# Designing a minibinder against a bacterial STAS domain

The target is a STAS domain-containing protein from bacteria, and the sequence used here may be just one domain of it. The site is a largely helical surface with neighboring loops, where nonpolar side chains lie among polar and charged ones. The binder is a helical protein of 90 residues.

Target sequence: MADFDLKVTENDGVILVTTNGYLNNYGGEQVASLCLQKISEGKRKFLLNLANTDMVNSIGVSILIEVIEELQGTSGTIAFCNLAPIVEKTFNIMGISKYAKIYANEEEAMAGLA

Starting binder sequence: SPVSPPERKELIGILKILLYIAQKLLEHVEKRYPPDHRFVRFLKWLIGVLKNLIKEAEEKPNVPGLREKVEILINLVKTFIESLIEAESQ

The two are predicted to dock like this:
Amino acid sequence: MADFDLKVTENDGVILVTTNGYLNNYGGEQVASLCLQKISEGKRKFLLNLANTDMVNSIGVSILIEVIEELQGTSGTIAFCNLAPIVEKTFNIMGISKYAKIYANEEEAMAGLA
Amino acid sequence: SPVSPPERKELIGILKILLYIAQKLLEHVEKRYPPDHRFVRFLKWLIGVLKNLIKEAEEKPNVPGLREKVEILINLVKTFIESLIEAESQ
């Protein structure tokens, strides 16, 4: 049984990725593959809702960095919401928040990405 | 919470060890992977983070959450090494 799921929807021009589980090698690869495919299709606004992701590892972080860098090359935007405290601290330490906004919840994130 | 001056020195020492490890890992990874590979990119990003935190910790008497930051960074280095070992055992 996989310890990671994701759901993808598109709302108001934003690709909403909702994750469930550990953002590690496997989880991160699922997120990266999806985001990079959507970028190749011309999508430029991404929101990752991490409400059900309590942990990330270094490969998960590296994969998010890869997505951030790809979007910067296309003038796209990525944001995060519903981060667990440890995940938010990890993102802040690694400098992810310098390149991607972190919102408390999905509603605020969608408003900020509008 | 604040750390004592001796603990602060110890935490800075740990950060410097992590930096040395990350730099050696980068030397290894650059020989095996192209420059745009996620291992190379992550290590370069991590080295930057470590250098900036060491500088901050040496310049300021109180870095908020320094112990927790070090613990998180230790875990990130550990999980990177595990992933690298797994990748190279293939």
């Amino acid at each position: 049984m996989a310890d990671f799921d994701l759901k993808v929807t598109e709302n108001d021009g934003v690709i909403l990725v909702t994750t469930n589980g550990y953002l590690n090698n496997y989880g991160g690869e699922q997120v990266a593959s999806l985001c990079l495919q959507k970028i190749s299709e011309g999508k430029r606004k991404f929101l990752l809702n991490l409400a059900n992701t309590d942990m990330v590892n270094s490969i998960g972080v590296s994969i998010l960095i890869e997505v951030i860098e790809e979007l910067q090359g296309t003038s796209g935007t990525i944001a995060f919401c519903n981060l667990a405290p440890i995940v938010e601290k990890t993102f802040n330490i690694m400098g992810i928040s310098k390149y991607a906004k972190i919102y408390a919840n999905e509603e605020e994130a969608m408003a900020g990405l509008a | 919470s604040p750390v004592s001056p001796p603990e602060r020195k110890e935490l800075i020492g740990i950060l410097k060890i992590l930096l040395y490890i990350a730099q050696k890992l980068l030397e290894h990874v650059e020989k095996r992977y192209p420059p745009d590979h996620r291992f190379v990119r992550f290590l370069k990003w991590l080295i930057g983070v470590l250098k900036n935190l060491i500088k901050e910790a040496e310049e300021k008497p109180n870095v908020p959450g320094l112990r927790e930051k070090v613990e998180i960074l230790i875990n990130l280095v550990k999980t990177f090494i595990e992933s690298l070992i797994e990748a190279e055992s293939q």

Nothing here is measured in a lab: every structure and every outcome is a computed prediction.

At the start, the binder meets the target with helices 2 and 3. Its Phe42, Leu46, Val49 and Leu76 gather around the target's Met94, while its Arg38, Arg41 and Glu68 form salt bridges. Each design is made from the best design so far and compared with it.

## Helix 1 and the length of helix 3

The K9E + I74E design's predicted affinity stays about level with that of the starting binder. Position 9 in helix 1 and position 74 in helix 3 have no steady contact with the target before or after, which probably explains the indifference. Neither change is kept.

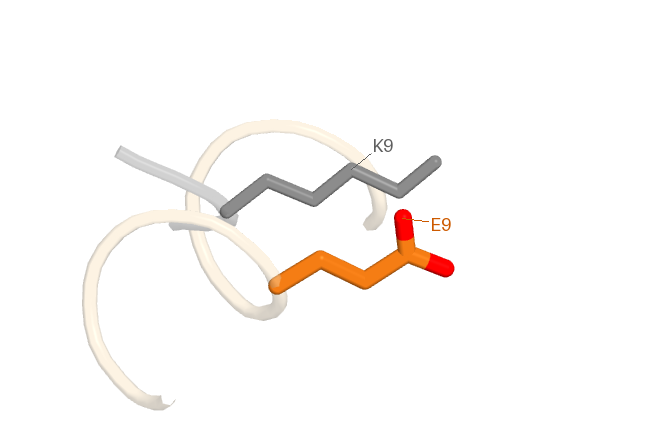
K9E, with no target residue near enough to draw; close-ups show the old side chain in gray, the new one in orange and target residues in blue. Dashes in these pictures mark polar contacts in a single prediction; some don't hold up in repeat predictions, and the text doesn't count them.

The computed verdict on N75W is improved binding. Asn75 in helix 3 has no lasting hold on the target, whereas tryptophan lies against the target's Met55 and hydrogen-bonds to the backbone of its Val56. The large ring, which offers both a nonpolar face and an NH donor, seems to extend the interface onto this loop. N75W is carried forward in the new best design so far.

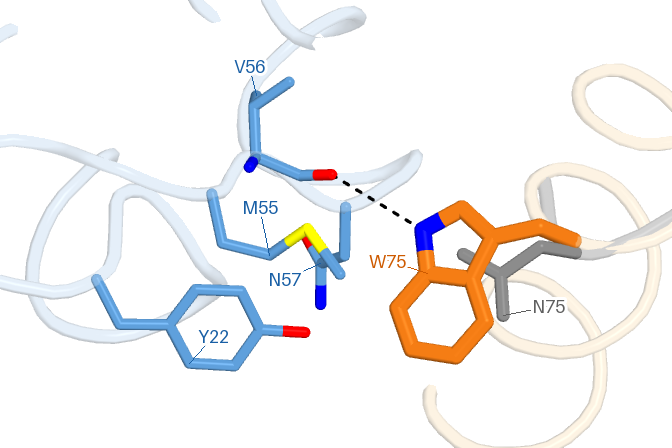
N75W with the target's Tyr22, Met55, Val56 and Asn57.

Predicted binding after L76S is far worse than that of the best design so far. Leu76 sits against the target's Ser58, Thr90 and Met94, and its backbone hydrogen-bonds to Ser58. With serine, the binder cannot be placed reliably, so its new contacts are unknown. A small polar side chain probably leaves this central, mostly nonpolar space unfilled. The leucine stays.

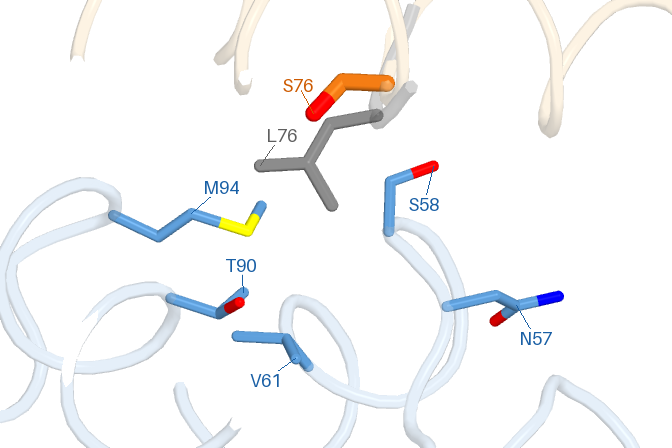
L76S with the target's Asn57, Ser58, Val61, Thr90 and Met94.

Against the best design so far, F80S loses on predicted affinity. Position 80 in helix 3 keeps its backbone hydrogen bond to the target's Ser58, and the serine adds a side-chain bond to the same residue. The binder's Arg41 also gains a salt bridge to the target's Glu70, but its Leu76 loses the backbone bond to Ser58. The phenyl ring may help seat the helix in a way that extra polar contacts cannot replace, and it is retained.

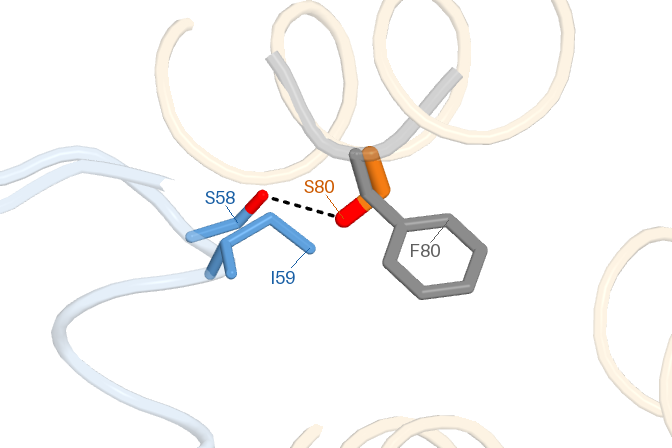
F80S with the target's Ser58 and Ile59.

With E68G + L76M, the binder is predicted to underperform the best design so far by a wide margin. Glycine removes the side chain that forms a salt bridge with the target's Lys89 and tends to loosen a helix. Methionine puts a longer, more flexible chain in place of the branched Leu76. No dependable arrangement of the complex emerges, and either change could be responsible. Both are dropped.

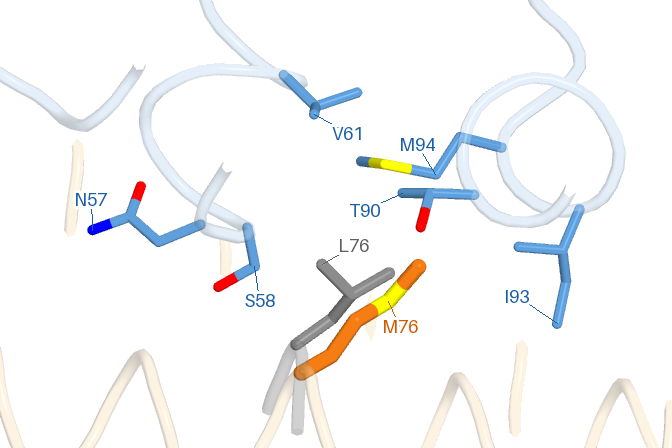
L76M with the target's Asn57, Ser58, Val61, Thr90, Ile93 and Met94.

## Around the binder's two contact helices

The R38H design's modelled affinity stays roughly level with the best design so far. Arg38 in helix 2 forms salt bridges with the target's Glu29 and Glu66 and rests on its Ile63. Histidine gives up those bridges but hydrogen-bonds to Ser62 and nestles against Ser62, Ile63 and Glu66. Elsewhere, the binder's Arg41 reaches the target's Glu70 and its Trp45 meets Met94. The gains appear to offset the losses, and arginine remains.

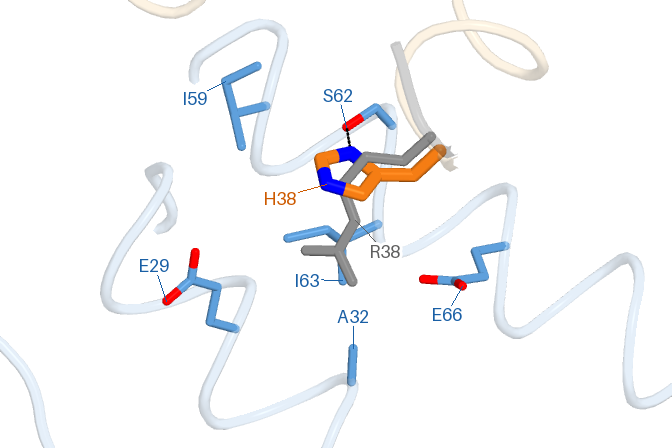
R38H with the target's Glu29, Ser62, Ile63 and Glu66 among the surrounding residues.

For T79A, the prediction is sharply reduced binding. Thr79 in helix 3 leans on the target's Asn57 and hydrogen-bonds to both the backbone and side chain of Ser58. Alanine has no hydroxyl and only grazes these residues. The binder's Trp75 also loses its bond to the target's Val56 backbone, and its Ile72 parts from Thr90. Some new packing and a salt bridge elsewhere do not compensate, suggesting that the hydroxyl anchors this stretch of helix. Threonine is kept.

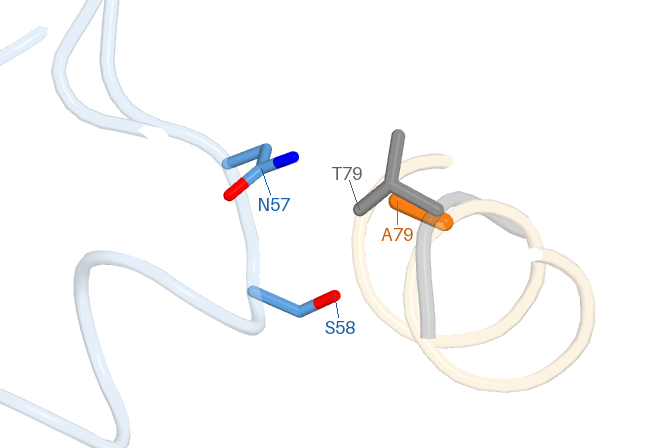
T79A with the target's Asn57 and Ser58.

Modelled binding after F39L + W45R is far better than that of the best design so far. Both positions are in helix 2. Phe39 rests on the target's Ile59, which leucine hardly reaches. Trp45 covers the target's Ile65, Glu69 and Tyr99, while arginine lies along Ile65 and Met94 and preserves the hydrogen bond to the Met94 backbone. The binder's Arg38 now also presses on the target's Ser62 and Glu66, and its Phe80 on Ser58.

Replacing the bulky rings may let the binder settle more snugly, with arginine still supplying a nonpolar stem and a donor. Neither change is tested alone, so the credit belongs to the pair. Both join N75W in the new best design so far.

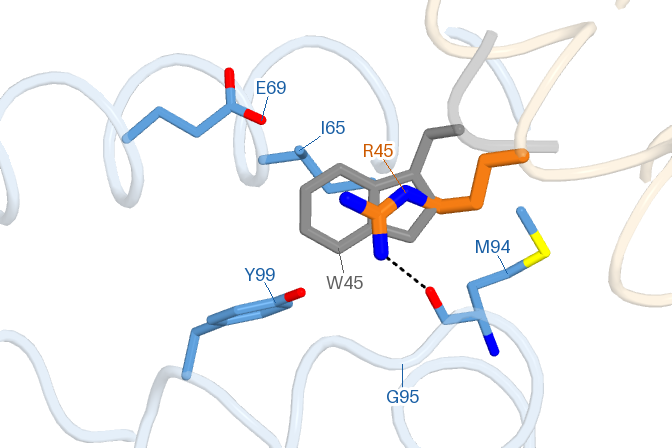
W45R with the target's Ile65, Glu69, Met94, Gly95 and Tyr99.

Compared with the best design so far, the reversal W75N loses on computed affinity. Trp75 by now lies against the target's Tyr22 as well as Met55 and bonds to the Val56 backbone. Asparagine merely brushes Val56, and the binder's Arg38 slips off the target's Ser62. The tryptophan thus appears to help in this background too, and it stays.

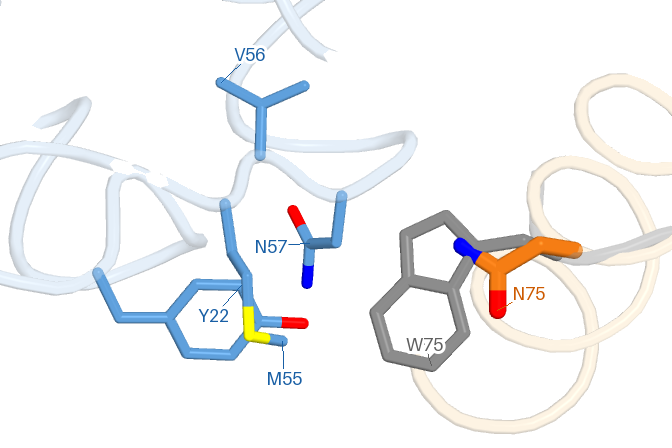
W75N with the target's Tyr22, Met55, Val56 and Asn57.

With K9E alone, the binder is expected to perform like the best design so far. Neither lysine nor glutamate at this helix 1 position steadily touches the target, so the charge reversal probably lies too far away to matter. The change is not adopted.

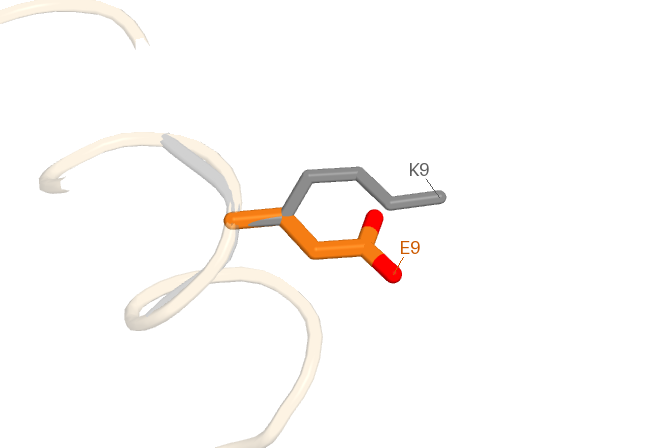
K9E, with no target residue close enough to be shown.

## Charged side chains of helix 2 and positions in helix 3

The R41K design's predicted affinity is about level with the best design so far. Lysine forms the same salt bridge to the target's Glu69 as arginine, suggesting that either long, positive side chain serves here. Arg41 is left in place.

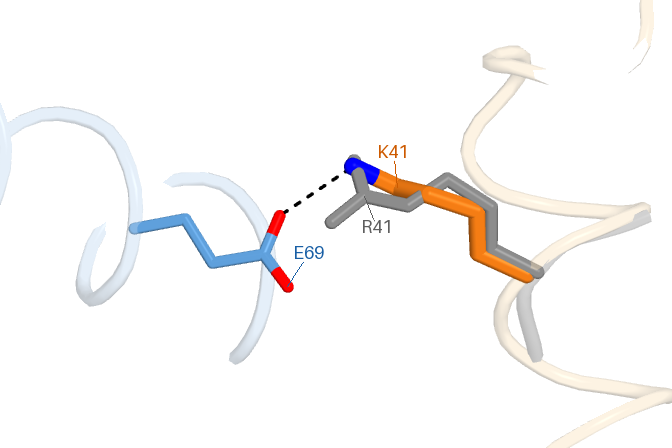
R41K with the target's Glu69.

The computed verdict on R38E + S83T is greatly reduced binding. Arg38 lies against the target's Ser62, Ile63 and Glu66 and pairs with the last of these. Glutamate makes a backbone hydrogen bond to Ser62 but brings a negative charge close to Glu66, and the binder's Arg45 loses its bond to the target's Met94 backbone. In helix 3, Thr83 touches the target's Ile59 just as serine does. Repulsion is a plausible cause, since histidine is tolerated at 38, but the two changes are not separated. Neither is kept.

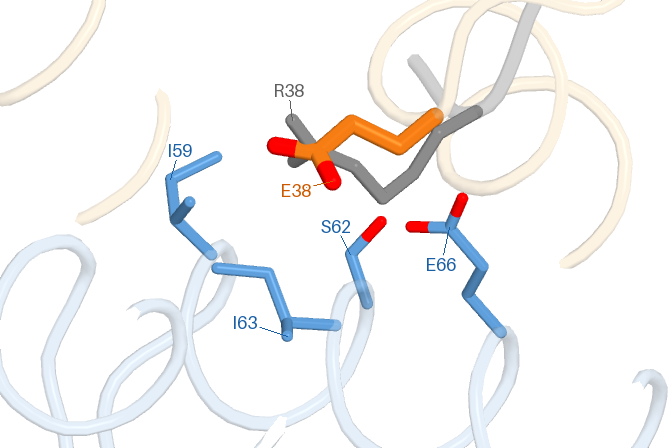
R38E with the target's Ile59, Ser62, Ile63 and Glu66.

Predicted binding after R45I + T79Y falls far below that of the best design so far. Isoleucine still meets the target's Ile65 but loses both the packing and the backbone hydrogen bond at Met94. Tyrosine still meets the target's Asn57 but makes none of threonine's bonds to Ser58, probably because its hydroxyl sits too far out. The binder's Trp75 also trades its bond to the target's Val56 for simple packing. Either change could account for the decline, and both are discarded.

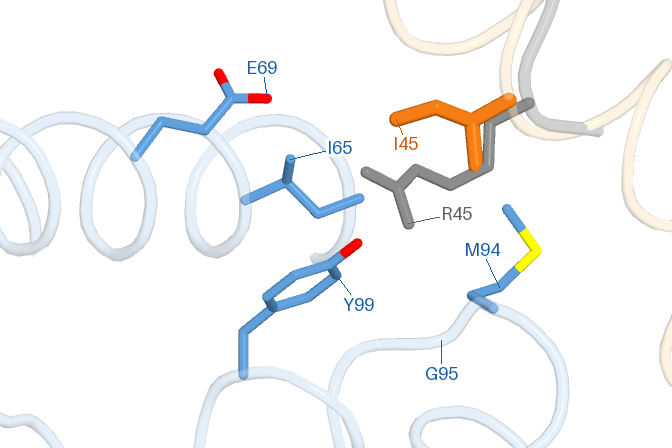
R45I with the target's Ile65, Glu69, Met94, Gly95 and Tyr99.

## Uncharged positions in helices 2 and 3

Against the best design so far, L43G loses heavily on predicted affinity. Neither leucine nor glycine at this helix 2 position has a steady target contact, so the effect seems indirect. The binder's Phe42, Leu46 and Ile72 come away from the target's Ser62, Met94 and Thr90 respectively, while its Leu39 and Trp75 pick up new packing. Glycine probably weakens the helix or the binder's core, shifting the binding face. Leu43 stays.

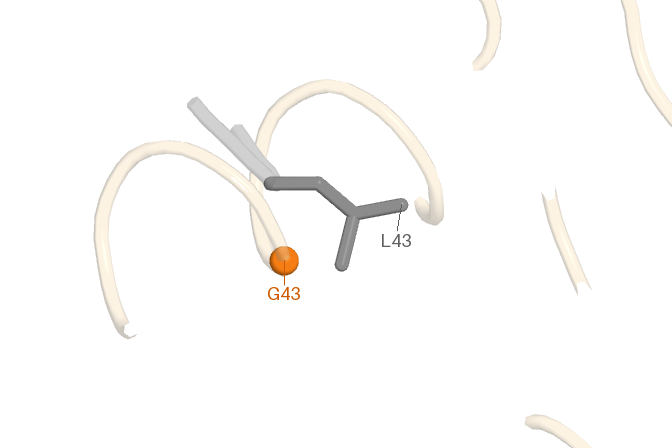
L43G, with no target residue in drawing range.

With T79L, the binder is computed to underperform the best design so far by a large margin. Leucine keeps the contact with the target's Asn57 but cannot make threonine's hydrogen bonds to Ser58. The binder shifts: its Arg38 and Leu39 settle onto the target's Ile59, while its Phe42, Leu46 and Ile72 lose Ser62, Met94 and Ile86 respectively. Taken with alanine and tyrosine, this suggests that position 79 needs a well-placed hydroxyl, whatever bulk is offered instead. The change is dropped.

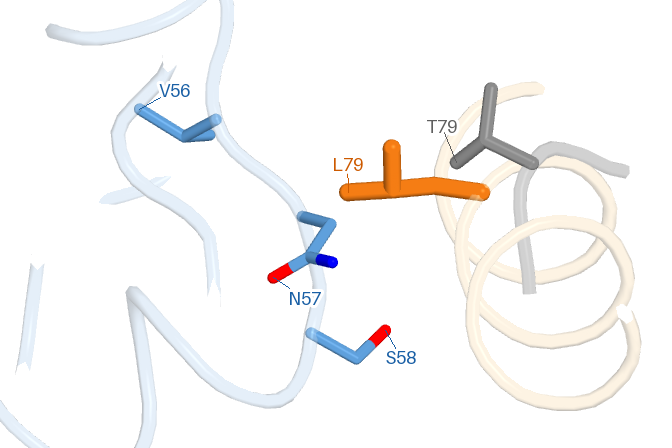
T79L with the target's Val56, Asn57 and Ser58, the old binder being laid onto the new pose.

The L39I design's expected affinity is on par with the best design so far. Both side chains only skim the target's Ile59, so their branching probably matters little. The binder's Phe80 stops packing against the target's Ser58 at no evident cost. Leucine is retained.

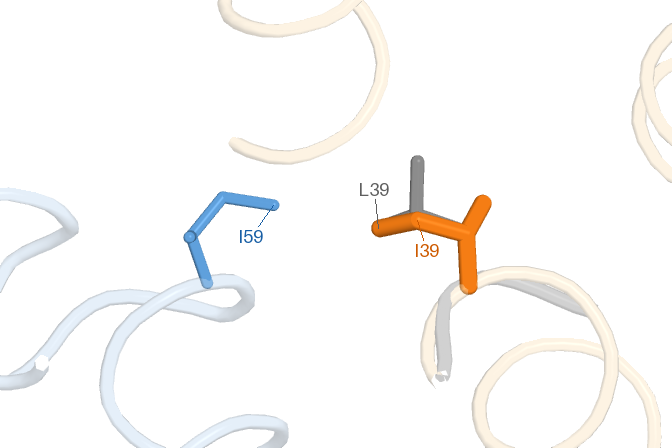
L39I with the target's Ile59.

For L46P, the prediction is reduced binding. Proline touches the target's Met94 as leucine does, but it lacks a backbone NH and probably distorts helix 2. In keeping with that, the binder's Phe42 moves off the target's Ser58 toward Ile59, Ile63 and Glu66, its Arg41 loses the salt bridge to Glu69, and its Arg38 leaves Ser62. The change is not kept.

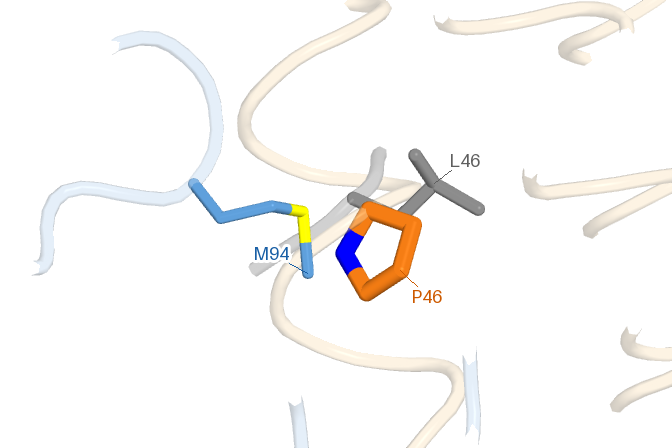
L46P with the target's Met94.

## The interface as a whole

The best design overall carries F39L + W45R + N75W. It is predicted to bind far better than the starting binder, and its interface is modelled with confidence.

Final binder sequence: SPVSPPERKELIGILKILLYIAQKLLEHVEKRYPPDHRLVRFLKRLIGVLKNLIKEAEEKPNVPGLREKVEILIWLVKTFIESLIEAESQ

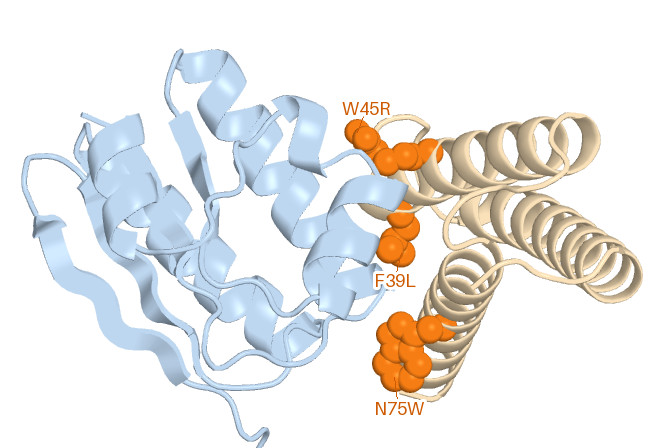
The whole final complex, with the target in pale blue, the binder in pale orange and the side chains that differ from the start as orange spheres.

The predictions favor a nonpolar center, with the binder's Phe42, Leu46, Val49 and Leu76 around the target's Met94, and its Ile72 and Leu73 on Ile93. Of these, only positions 46 and 76 are varied, and leucine fares best at both. Along helix 3, they favor threonine at 79 to hydrogen-bond with the target's Ser58, phenylalanine beside it at 80, and tryptophan at 75 to cover the target's Tyr22 and Met55 and bond to its Val56 backbone.

On helix 2, the predictions favor leucine or isoleucine at 39 together with arginine at 45, which reaches the target's Met94 backbone. Arginine or histidine suits position 38 near the target's Glu66, and arginine or lysine suits position 41 opposite its Glu69. They argue against serine at 76 or 80, replacing Thr79, glycine at 43 and proline at 46. Less certainly, since it is tested only in a pair, they also argue against a negative charge facing the target's Glu66.